# Asp60 and Its Arginine Neighbours: A Minibinder on a PKD Domain

One residue stands out at this site because of the company it keeps. It is an aspartate, the only acidic residue there, in a neighbourhood crowded with arginines. The target is a PKD domain-containing protein from an unclassified member of the Acidobacteriota, and the binder is a 74-residue minibinder that meets it with two helices.

Target sequence: MVPTPTWTPTPTPTPTRTATPSILTASFAVSSAAPYVGGAVQFTDTSAGVPRSWQWTFGDGASSTDRNPTHAYALRGAYTVTLRVGNATTTSQAIRTITVGARARRHLRRR
Starting binder sequence: DDEEEEARRLYREFMRDLMRTQRSFMRIMRSMFEQNPNGNFSEQDLQFMREQMRAYLEDTADLFEEFFEDLAAQ

In silico complex, binder last:
């Protein structure tokens, strides 16, 4: 017979350090807002609240559900990147533009 | 040997980049038509699609040009 352990800590309801209400506010950072074609961009979730899901669209028809994806654009142009985050009750969205330049010439890439 | 290996590397890199460029263009076009299955594109949508076609042609030309330059320098 396994007693209910009194030492399974009932979590002391307490660290009251700012248990922030789960107000979900989408936000993200990019490693470059002006990459060249073929240059990988790190997208990093910086959302407030406690997101449980991530949906990225990169503006070039690609998408990801990773929290912190990398993505490389294969065609120059301006793209609207969208992060949608969700939890059990709400969703939130953040949008940013990435401007992708032509692929660097070999000489420029290797200097 | 080393020269043959370099030529194969150049070809693989060129083909990879060319295919990525083509797939990106096709993915963008497919996404536009999926979002507008009735074909009722706005003027802004048509402008975006035109810009993407131009970018595709320019990026593709740049890839071919660089590949030929690399082959000549091999």
């Amino acid at each position: 017979m396994v007693p209910t352990p009194t030492w399974t800590p009932t979590p002391t309801p307490t660290p009251t350090r700012t248990a922030t209400p789960s107000i979900l506010t989408a936000s993200f950072a990019v490693s470059s807002a002006a990459p060249y074609v073929g240059g990988a961009v790190q997208f990093t979730d910086t959302s407030a609240g406690v997101p449980r899901s991530w949906q990225w669209t990169f503006g070039d028809g690609a998408s990801s559900t990773d929290r912190n994806p990398t993505h490389a654009y294969a065609l120059r142009g301006a793209y609207t990147v969208t992060l949608r985050v969700g939890n059990a009750t709400t969703t939130s969205q953040a949008i940013r533009t990435i401007t992708v330049g032509a692929r660097a010439r070999r000489h420029l890439r290797r200097r | 040997d080393d020269e043959e290996e370099e030529a194969r590397r150049l070809y693989r890199e060129f083909m990879r980049d060319l295919m990525r460029t083509q797939r990106s263009f096709m993915r963008i076009m497919r996404s536009m038509f999926e979002q507008n299955p009735n074909g009722n594109f706005s003027e802004q949508d048509l402008q975006f699609m035109r810009e993407q076609m131009r970018a595709y042609l320019e990026d593709t030309a740049d890839l071919f040009e660089e590949f030929f330059e690399d082959l000549a320098a091999q």

That aspartate is target Asp60. In the starting design, binder Arg27 on helix 1 held it with a salt bridge and a hydrogen bond to its backbone. Helix 2 turned a row of acids towards the target's arginines: Glu58, Asp59 and Asp62 to Arg76, Glu66 to Arg103, Glu65 and Glu69 to Arg105, and Asp70 to Arg106. Binder Phe25, Ala55 and Tyr56 packed against target Leu75.

Please keep in mind that the structures and the changes in binding all came from a computational model; none was measured. "The template" means the best design so far, replaced only when a variant was predicted to bind better.

## Asp59Asn, Glu66Asp and Asp70His

These three mutations sat together on helix 2. Carrying them, the binder was predicted to bind about as well as the template, which stayed in place. Asp59 had paired with target Arg76 through a salt bridge and a backbone hydrogen bond; Asn59 hydrogen-bonded to the backbone of Ala74 instead. Asp66 exchanged Glu66's salt bridge with Arg103 for one with Arg105. His70 lost Asp70's salt bridge with Arg106 and only grazed Leu108. Presumably the new polar contacts offset the lost ones.

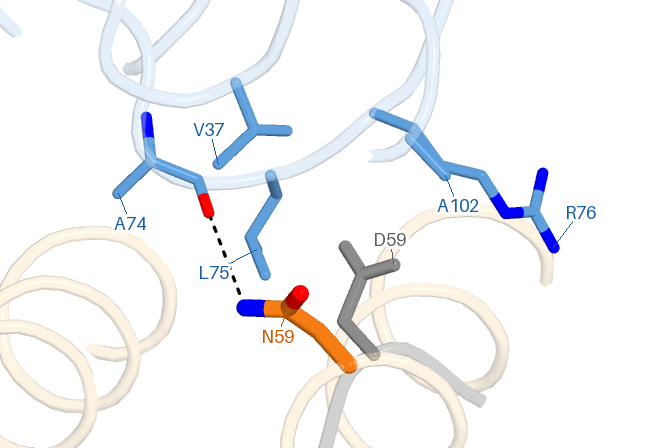
Asp59Asn near target Ala74, Leu75 and Arg76, with the old side chain gray, the new one orange and the target blue. These views use one predicted model apiece and draw its polar contacts as dashes; the text follows the consensus of the predictions, so the two can differ.

## Tyr56Phe, Glu66Arg and Asp70Asn

Helix 2 again carried all three mutations. On predicted binding to the target, this variant bound less strongly than the template, which was kept. Tyr56 had packed on target Leu75, while Glu66 and Asp70 had formed salt bridges with Arg103 and Arg106. The model gave no pose reliable enough to show what replaced them. A likely factor is charge: Arg66 would have put a positive side chain among the target's arginines.

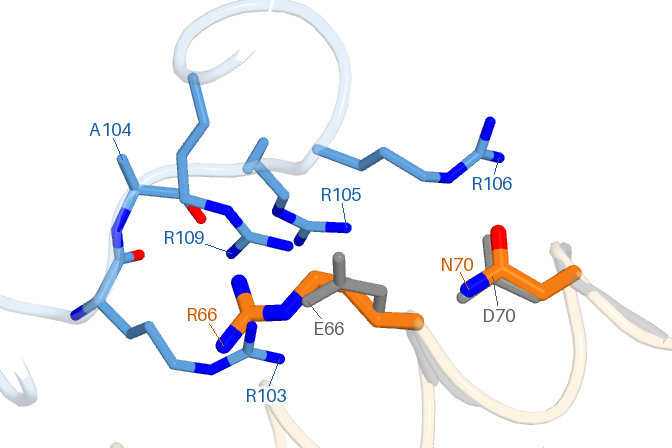
Glu66Arg and Asp70Asn, laid onto the earlier design's pose, near target Arg103, Arg105 and Arg106.

## Arg27Ala

This single mutation fell on helix 1, at the residue facing target Asp60. The predicted effect of Arg27Ala on binding, judged against the template, was a reduction, and the template stood. Arg27 had held Asp60 by salt bridge and backbone hydrogen bond, and had packed on Gly61 and Ala62. The variant's own contacts could not be read with confidence, but alanine has neither the charge nor the length to replace that grip.

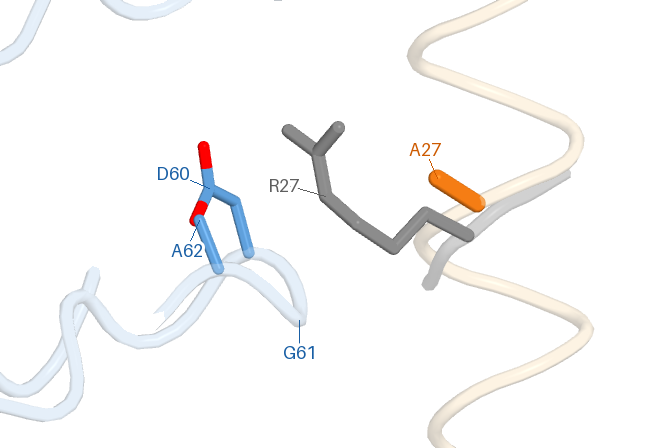
Arg27Ala beside target Asp60, Gly61 and Ala62.

## Ala55Lys, Glu58Ala and Leu63His

Here were three more mutations on helix 2. With them introduced, what the model predicted was much looser binding, so the template did not change. Ala55 had packed on target Leu75 and Arg76, Glu58 had formed a salt bridge with Arg76, and Leu63 had packed on Arg103. No trustworthy pose came back. One plausible reason is that Lys55 brought a positive charge towards Arg76 just as Glu58's negative charge was removed.

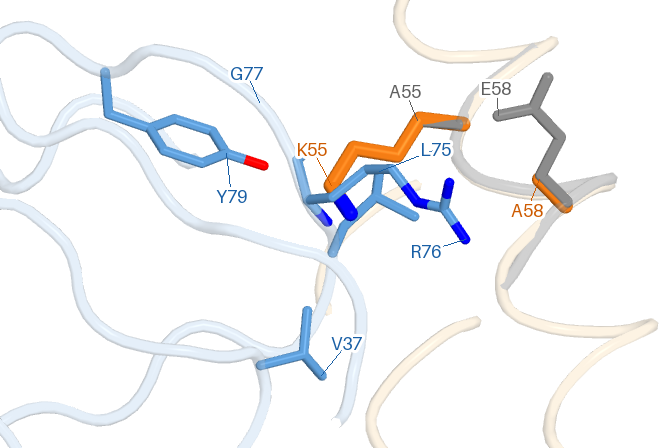
Ala55Lys and Glu58Ala, laid onto the earlier design's pose, near target Leu75 and Arg76.

## Glu58Leu, Glu65Ser and Gln74Leu

Two of these mutations lay on helix 2, and the third in the loop after it. Carrying them, the binder was predicted to bind better than the template, and all three were carried forward. Leu58 packed on target Arg76, where Glu58 had formed a salt bridge. Ser65 touched nothing steadily, so Glu65's salt bridge with Arg105 was gone. Leu74 packed on Arg110, a contact Gln74 had lacked, while Ala55 let go of Leu75. Perhaps greasy packing along arginine side chains outweighed the lost charge pairs, though the three mutations cannot be separated here.

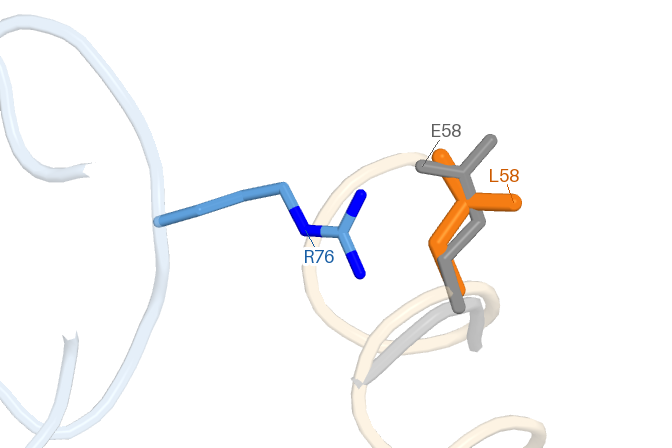
Glu58Leu against target Arg76.

## Arg27Asp

On the new template, position 27 changed again, this time to an acid. On predicted binding, the variant bound far less strongly than the template, which remained. Arg27 still had its salt bridge and backbone hydrogen bond to target Asp60, and its packing on Gly61 and Ala62. No dependable pose showed what Asp27 did. The probable trouble was like charge: an aspartate now faced an aspartate.

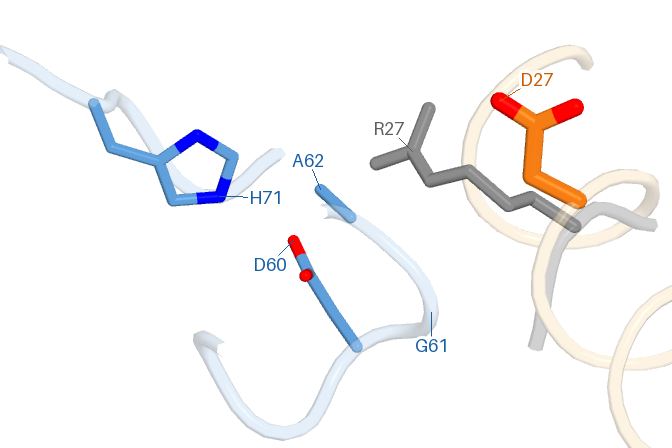
Arg27Asp beside target Asp60, Gly61, Ala62 and His71.

## Asp17Tyr, Arg27Ser and Leu74Lys

These mutations touched helix 1 twice and the final loop once. Their combined effect on predicted binding, judged against the template, was a large reduction, and none was kept. Asp17 had packed on target Arg103, Arg27 had gripped Asp60, and Leu74 had packed on Arg110. The replacements could not be placed with any certainty. Ser27, being small and uncharged, probably could not answer Asp60, but the other two changes may have contributed.

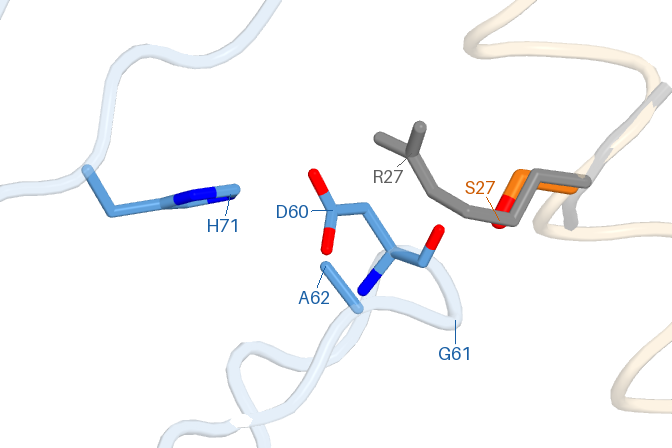
Arg27Ser, laid onto the earlier design's pose, near target Asp60, Gly61 and Ala62.

## Arg20Lys, Asp59Glu and Leu74Tyr

One mutation fell on helix 1, one on helix 2 and one in the loop. With all three introduced, the model predicted steady binding, about level with the template, which was retained. Lys20 grazed target Ala74 just as Arg20 had. Glu59 kept the salt bridge with Arg76, added one with Arg103, and packed on Val37 and Leu75. It gave up Asp59's backbone hydrogen bond, and Tyr74 only brushed Arg110. Keeping the negative charge at 59 may be what preserved binding.

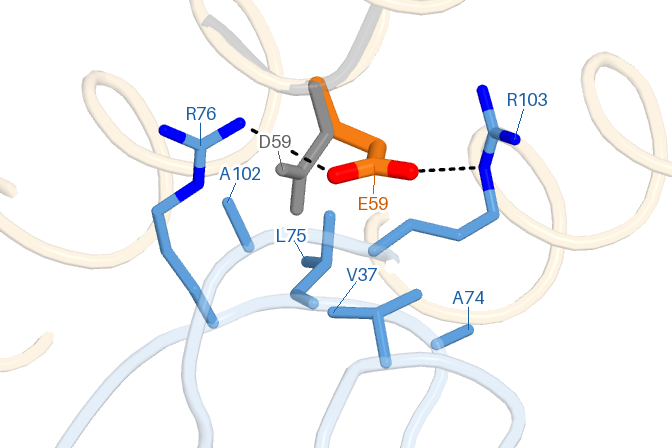
Asp59Glu near target Val37, Leu75, Arg76 and Arg103.

## Phe48Ile, Asp59Val and Leu74Gln

This trio covered two helix 2 positions and the loop. Carrying it, the binder was predicted to bind far worse than the template, which held its place. Phe48 had lightly touched target Gly59, Ala78 and Tyr79; Asp59 had held Arg76 by salt bridge and backbone hydrogen bond; Leu74 had packed on Arg110. The new contacts were too uncertain to describe. Val59 offers neither charge nor a polar group to Arg76, which may account for part of the loss.

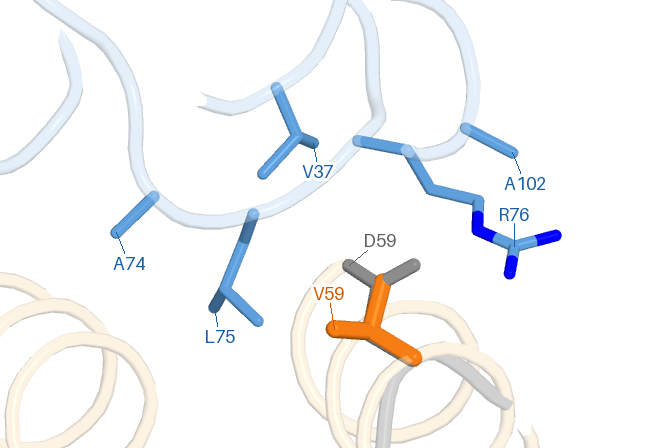
Asp59Val, laid onto the earlier design's pose, near target Leu75 and Arg76.

## Glu3Ala, Asp17Thr and Glu69Arg

Two mutations sat on helix 1 and one on helix 2. On predicted binding, this variant bound far less strongly than the template, so nothing was carried forward. Position 3 made no steady contact before or after. Thr17 lost Asp17's packing on target Arg103, and Arg69 lost Glu69's salt bridge with Arg105. Binder Glu66 did gain a salt bridge with Arg103, evidently not enough to compensate. Arg69 probably suffered from like charge near Arg105.

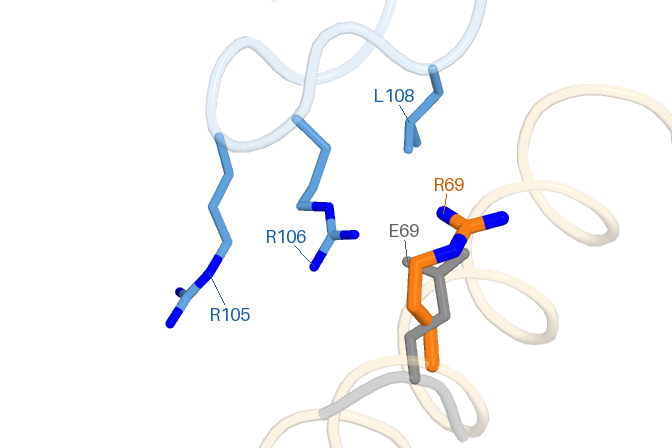
Glu69Arg near target Arg105, Arg106 and Leu108.

## Leu58Ala

Position 58 on helix 2 was now trimmed by itself. The predicted effect of Leu58Ala, judged against the template, was neutral, and the template kept its leucine. Leu58 had packed on target Arg76, whereas Ala58 scarcely reached it. Elsewhere, Glu66 picked up a salt bridge with Arg103, which may have covered the loss.

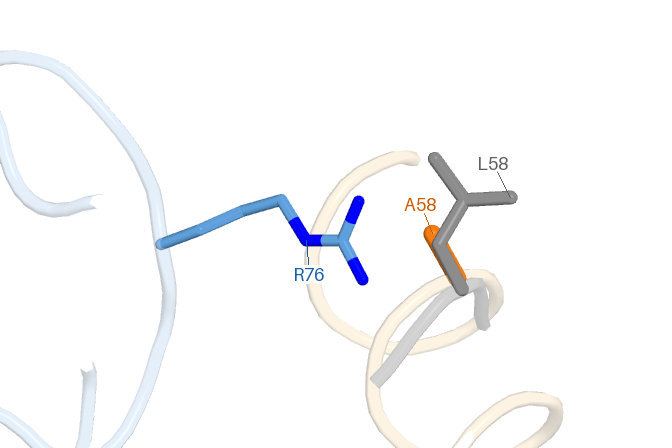
Leu58Ala beside target Arg76.

## Glu6Met, Ala55Gln and Ala73Asp

One helix 1 mutation was joined by two on helix 2. With them introduced, the model predicted much looser binding, and the template was unchanged. Glu6 had no steady contact to lose. Ala55 had packed on target Arg76, and the backbone of Ala73 had hydrogen-bonded to Arg110. The variant's pose was too doubtful to interpret. Gln55 may simply have been too large for a spot where alanine fitted.

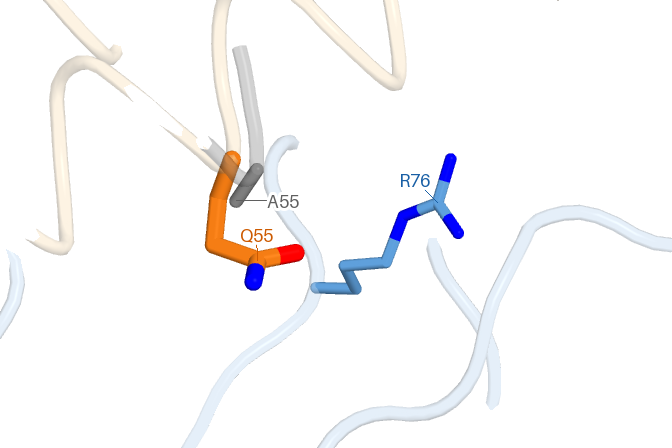
Ala55Gln beside target Arg76.

## Glu3Phe, Arg27Asp and Ala55Lys

Two helix 1 mutations came with one on helix 2. Carrying all three, the binder was predicted to bind far worse than the template, which stayed. Glu3 had made no steady contact, Arg27 had held target Asp60, and Ala55 had packed on Arg76. Again no firm pose emerged. Charge is the likely culprit: Asp27 faced an acid, and Lys55 an arginine.

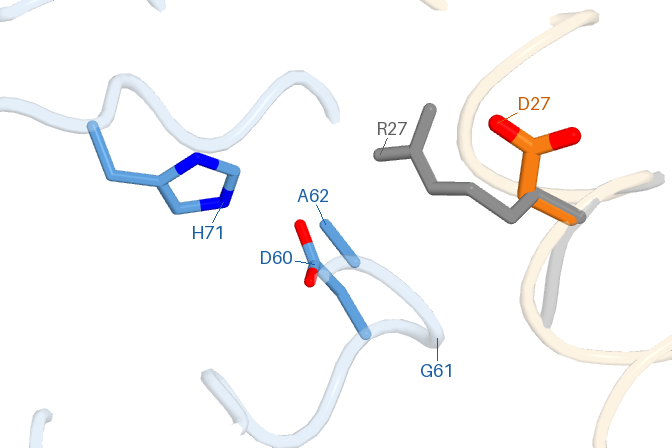
Arg27Asp, laid onto the earlier design's pose, near target Asp60, Gly61 and Ala62.

## Ile28Phe, Glu69His and Leu74Tyr

These mutations were spread over helix 1, helix 2 and the loop. On predicted binding, the variant bound less strongly than the template, and the template survived. Ile28 had packed on target Asp60, but Phe28 merely skimmed it. His69 lost Glu69's salt bridge with Arg105, and Tyr74 lost Leu74's packing on Arg110. Three weakened contacts together probably explain the decline, without showing which mattered most.

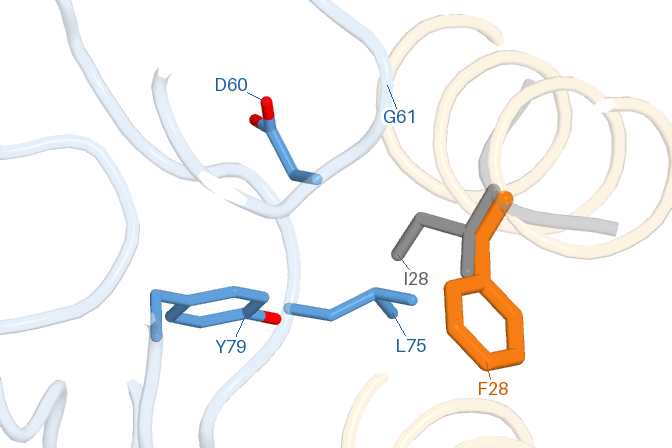
Ile28Phe near target Asp60, Gly61, Leu75 and Tyr79.

## Leu74Phe

The loop position was then changed alone. The predicted effect of Leu74Phe, judged against the template, was neutral, so leucine remained. Leu74 had packed on target Arg110; Phe74 packed on Arg109 instead. One arginine seems to have served about as well as the other for a hydrophobic side chain.

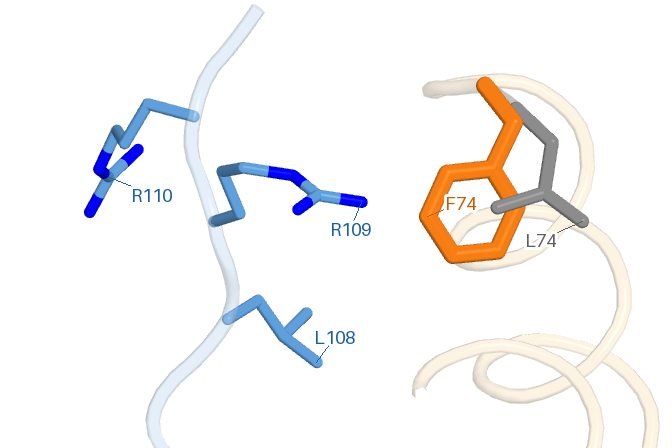
Leu74Phe near target Leu108, Arg109 and Arg110.

## Glu3Tyr, Ala55Val and Glu66Leu

One mutation on helix 1 accompanied two on helix 2. With these introduced, the model predicted much looser binding, and the template was not replaced. Glu3 had no steady partner, Ala55 had packed on target Arg76, and Glu66 had packed on Arg105. What the new side chains did remained unclear. Leu66 removed a negative charge from among the arginines, a likely contributor.

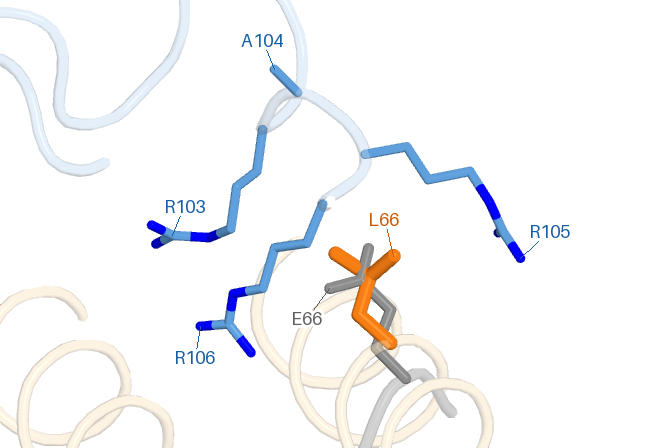
Glu66Leu near target Arg103, Arg105 and Arg106.

## Thr21Ile

This was a single mutation on helix 1. Carrying Thr21Ile, the binder was predicted to bind better than the template, and Ile21 was carried forward. Yet its contacts hardly moved: Thr21 and Ile21 both grazed target Ala74 and Leu75. Elsewhere, Glu66 gained a salt bridge with Arg103 and Tyr56 lost its packing on Leu75. The contacts do not really explain the gain.

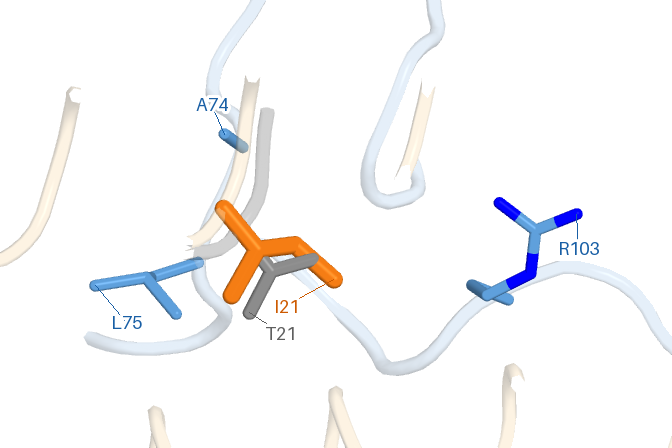
Thr21Ile near target Ala74, Leu75 and Arg103.

## Gln52Ile, Phe64Tyr and Asp70Asn

All three mutations lay on helix 2. On predicted binding, this variant bound more strongly than the template, and all three were adopted. Ile52 packed on target Tyr79, where Gln52 had made a hydrogen bond, and binder Phe48 now packed there too. Position 64 had no steady contact either way, and Asn70 brushed Leu108 rather than Arg106. Glu66 gained a hydrogen bond to the backbone of Arg106, while Phe25 lost Leu75 and Arg16 came close to Arg106, like charge to like. Hydrophobic packing on Tyr79 may have helped, but the credit is shared.

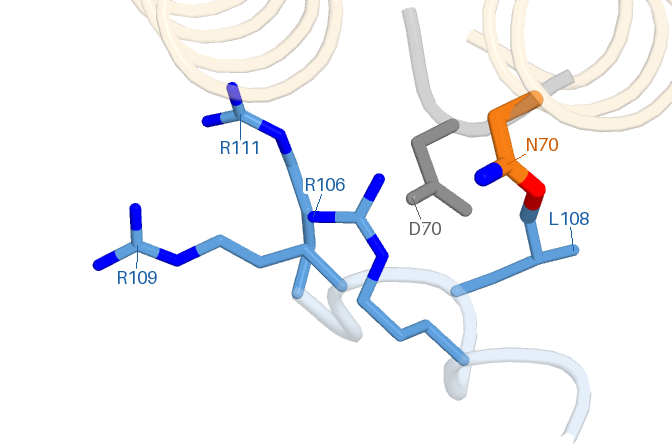
Asp70Asn near target Arg106, Leu108, Arg109 and Arg111.

## The Final Design

That last variant was the overall best, predicted to bind far better than the starting design. It carried Thr21Ile, Gln52Ile, Glu58Leu, Phe64Tyr, Glu65Ser, Asp70Asn and Gln74Leu.

Final binder sequence: DDEEEEARRLYREFMRDLMRIQRSFMRIMRSMFEQNPNGNFSEQDLQFMREIMRAYLLDTADLYSEFFENLAAL

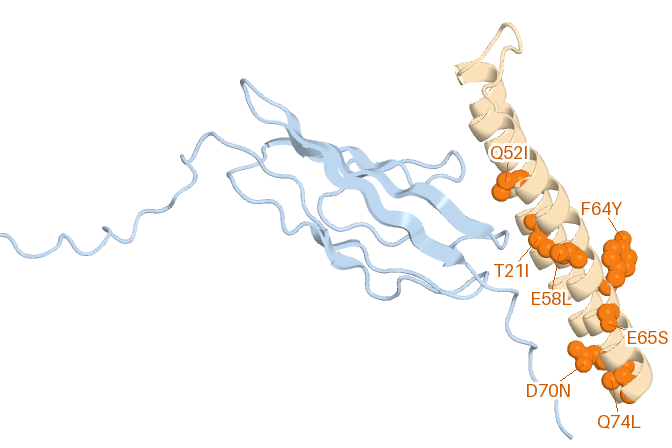
The whole final complex, with the target pale blue, the binder pale orange and the changed side chains as orange spheres.

## What This Target Wants from a Binder

The clearest lesson concerns binder position 27. The predictions favored arginine there, opposite target Asp60: alanine alone weakened binding, aspartate alone weakened it badly, and serine did poorly in company.

Facing the arginines, the predictions favored acids at selected positions rather than everywhere. At 59, aspartate held Arg76; glutamate and asparagine were tolerated, while valine appeared in a much weaker combination. At 66, glutamate or aspartate suited the site, whereas arginine and leucine came with losses. Glutamate at 69 and aspartate at 17 also look worth keeping, though their replacements were never tested alone. Acids at 58, 65 and 70 proved dispensable in some combinations.

Position 55 seems to want something small. Lysine, glutamine and valine all accompanied large losses, always with other mutations present.

Hydrophobic side chains had a place as well. Isoleucine at 21 was favored on its own, for reasons the contacts leave open. Isoleucine at 52, against Tyr79, came with a shared gain. Leucine at 58 arrived in an improved combination, yet alanine later did about as well. At 74, leucine and phenylalanine were equivalent, while lysine and glutamine appeared only in much weaker variants.

What to avoid, then, is an acid facing Asp60, added positive charge near the arginines, and bulk at position 55. These are the model's preferences, and whether any of these designs truly binds is still unknown.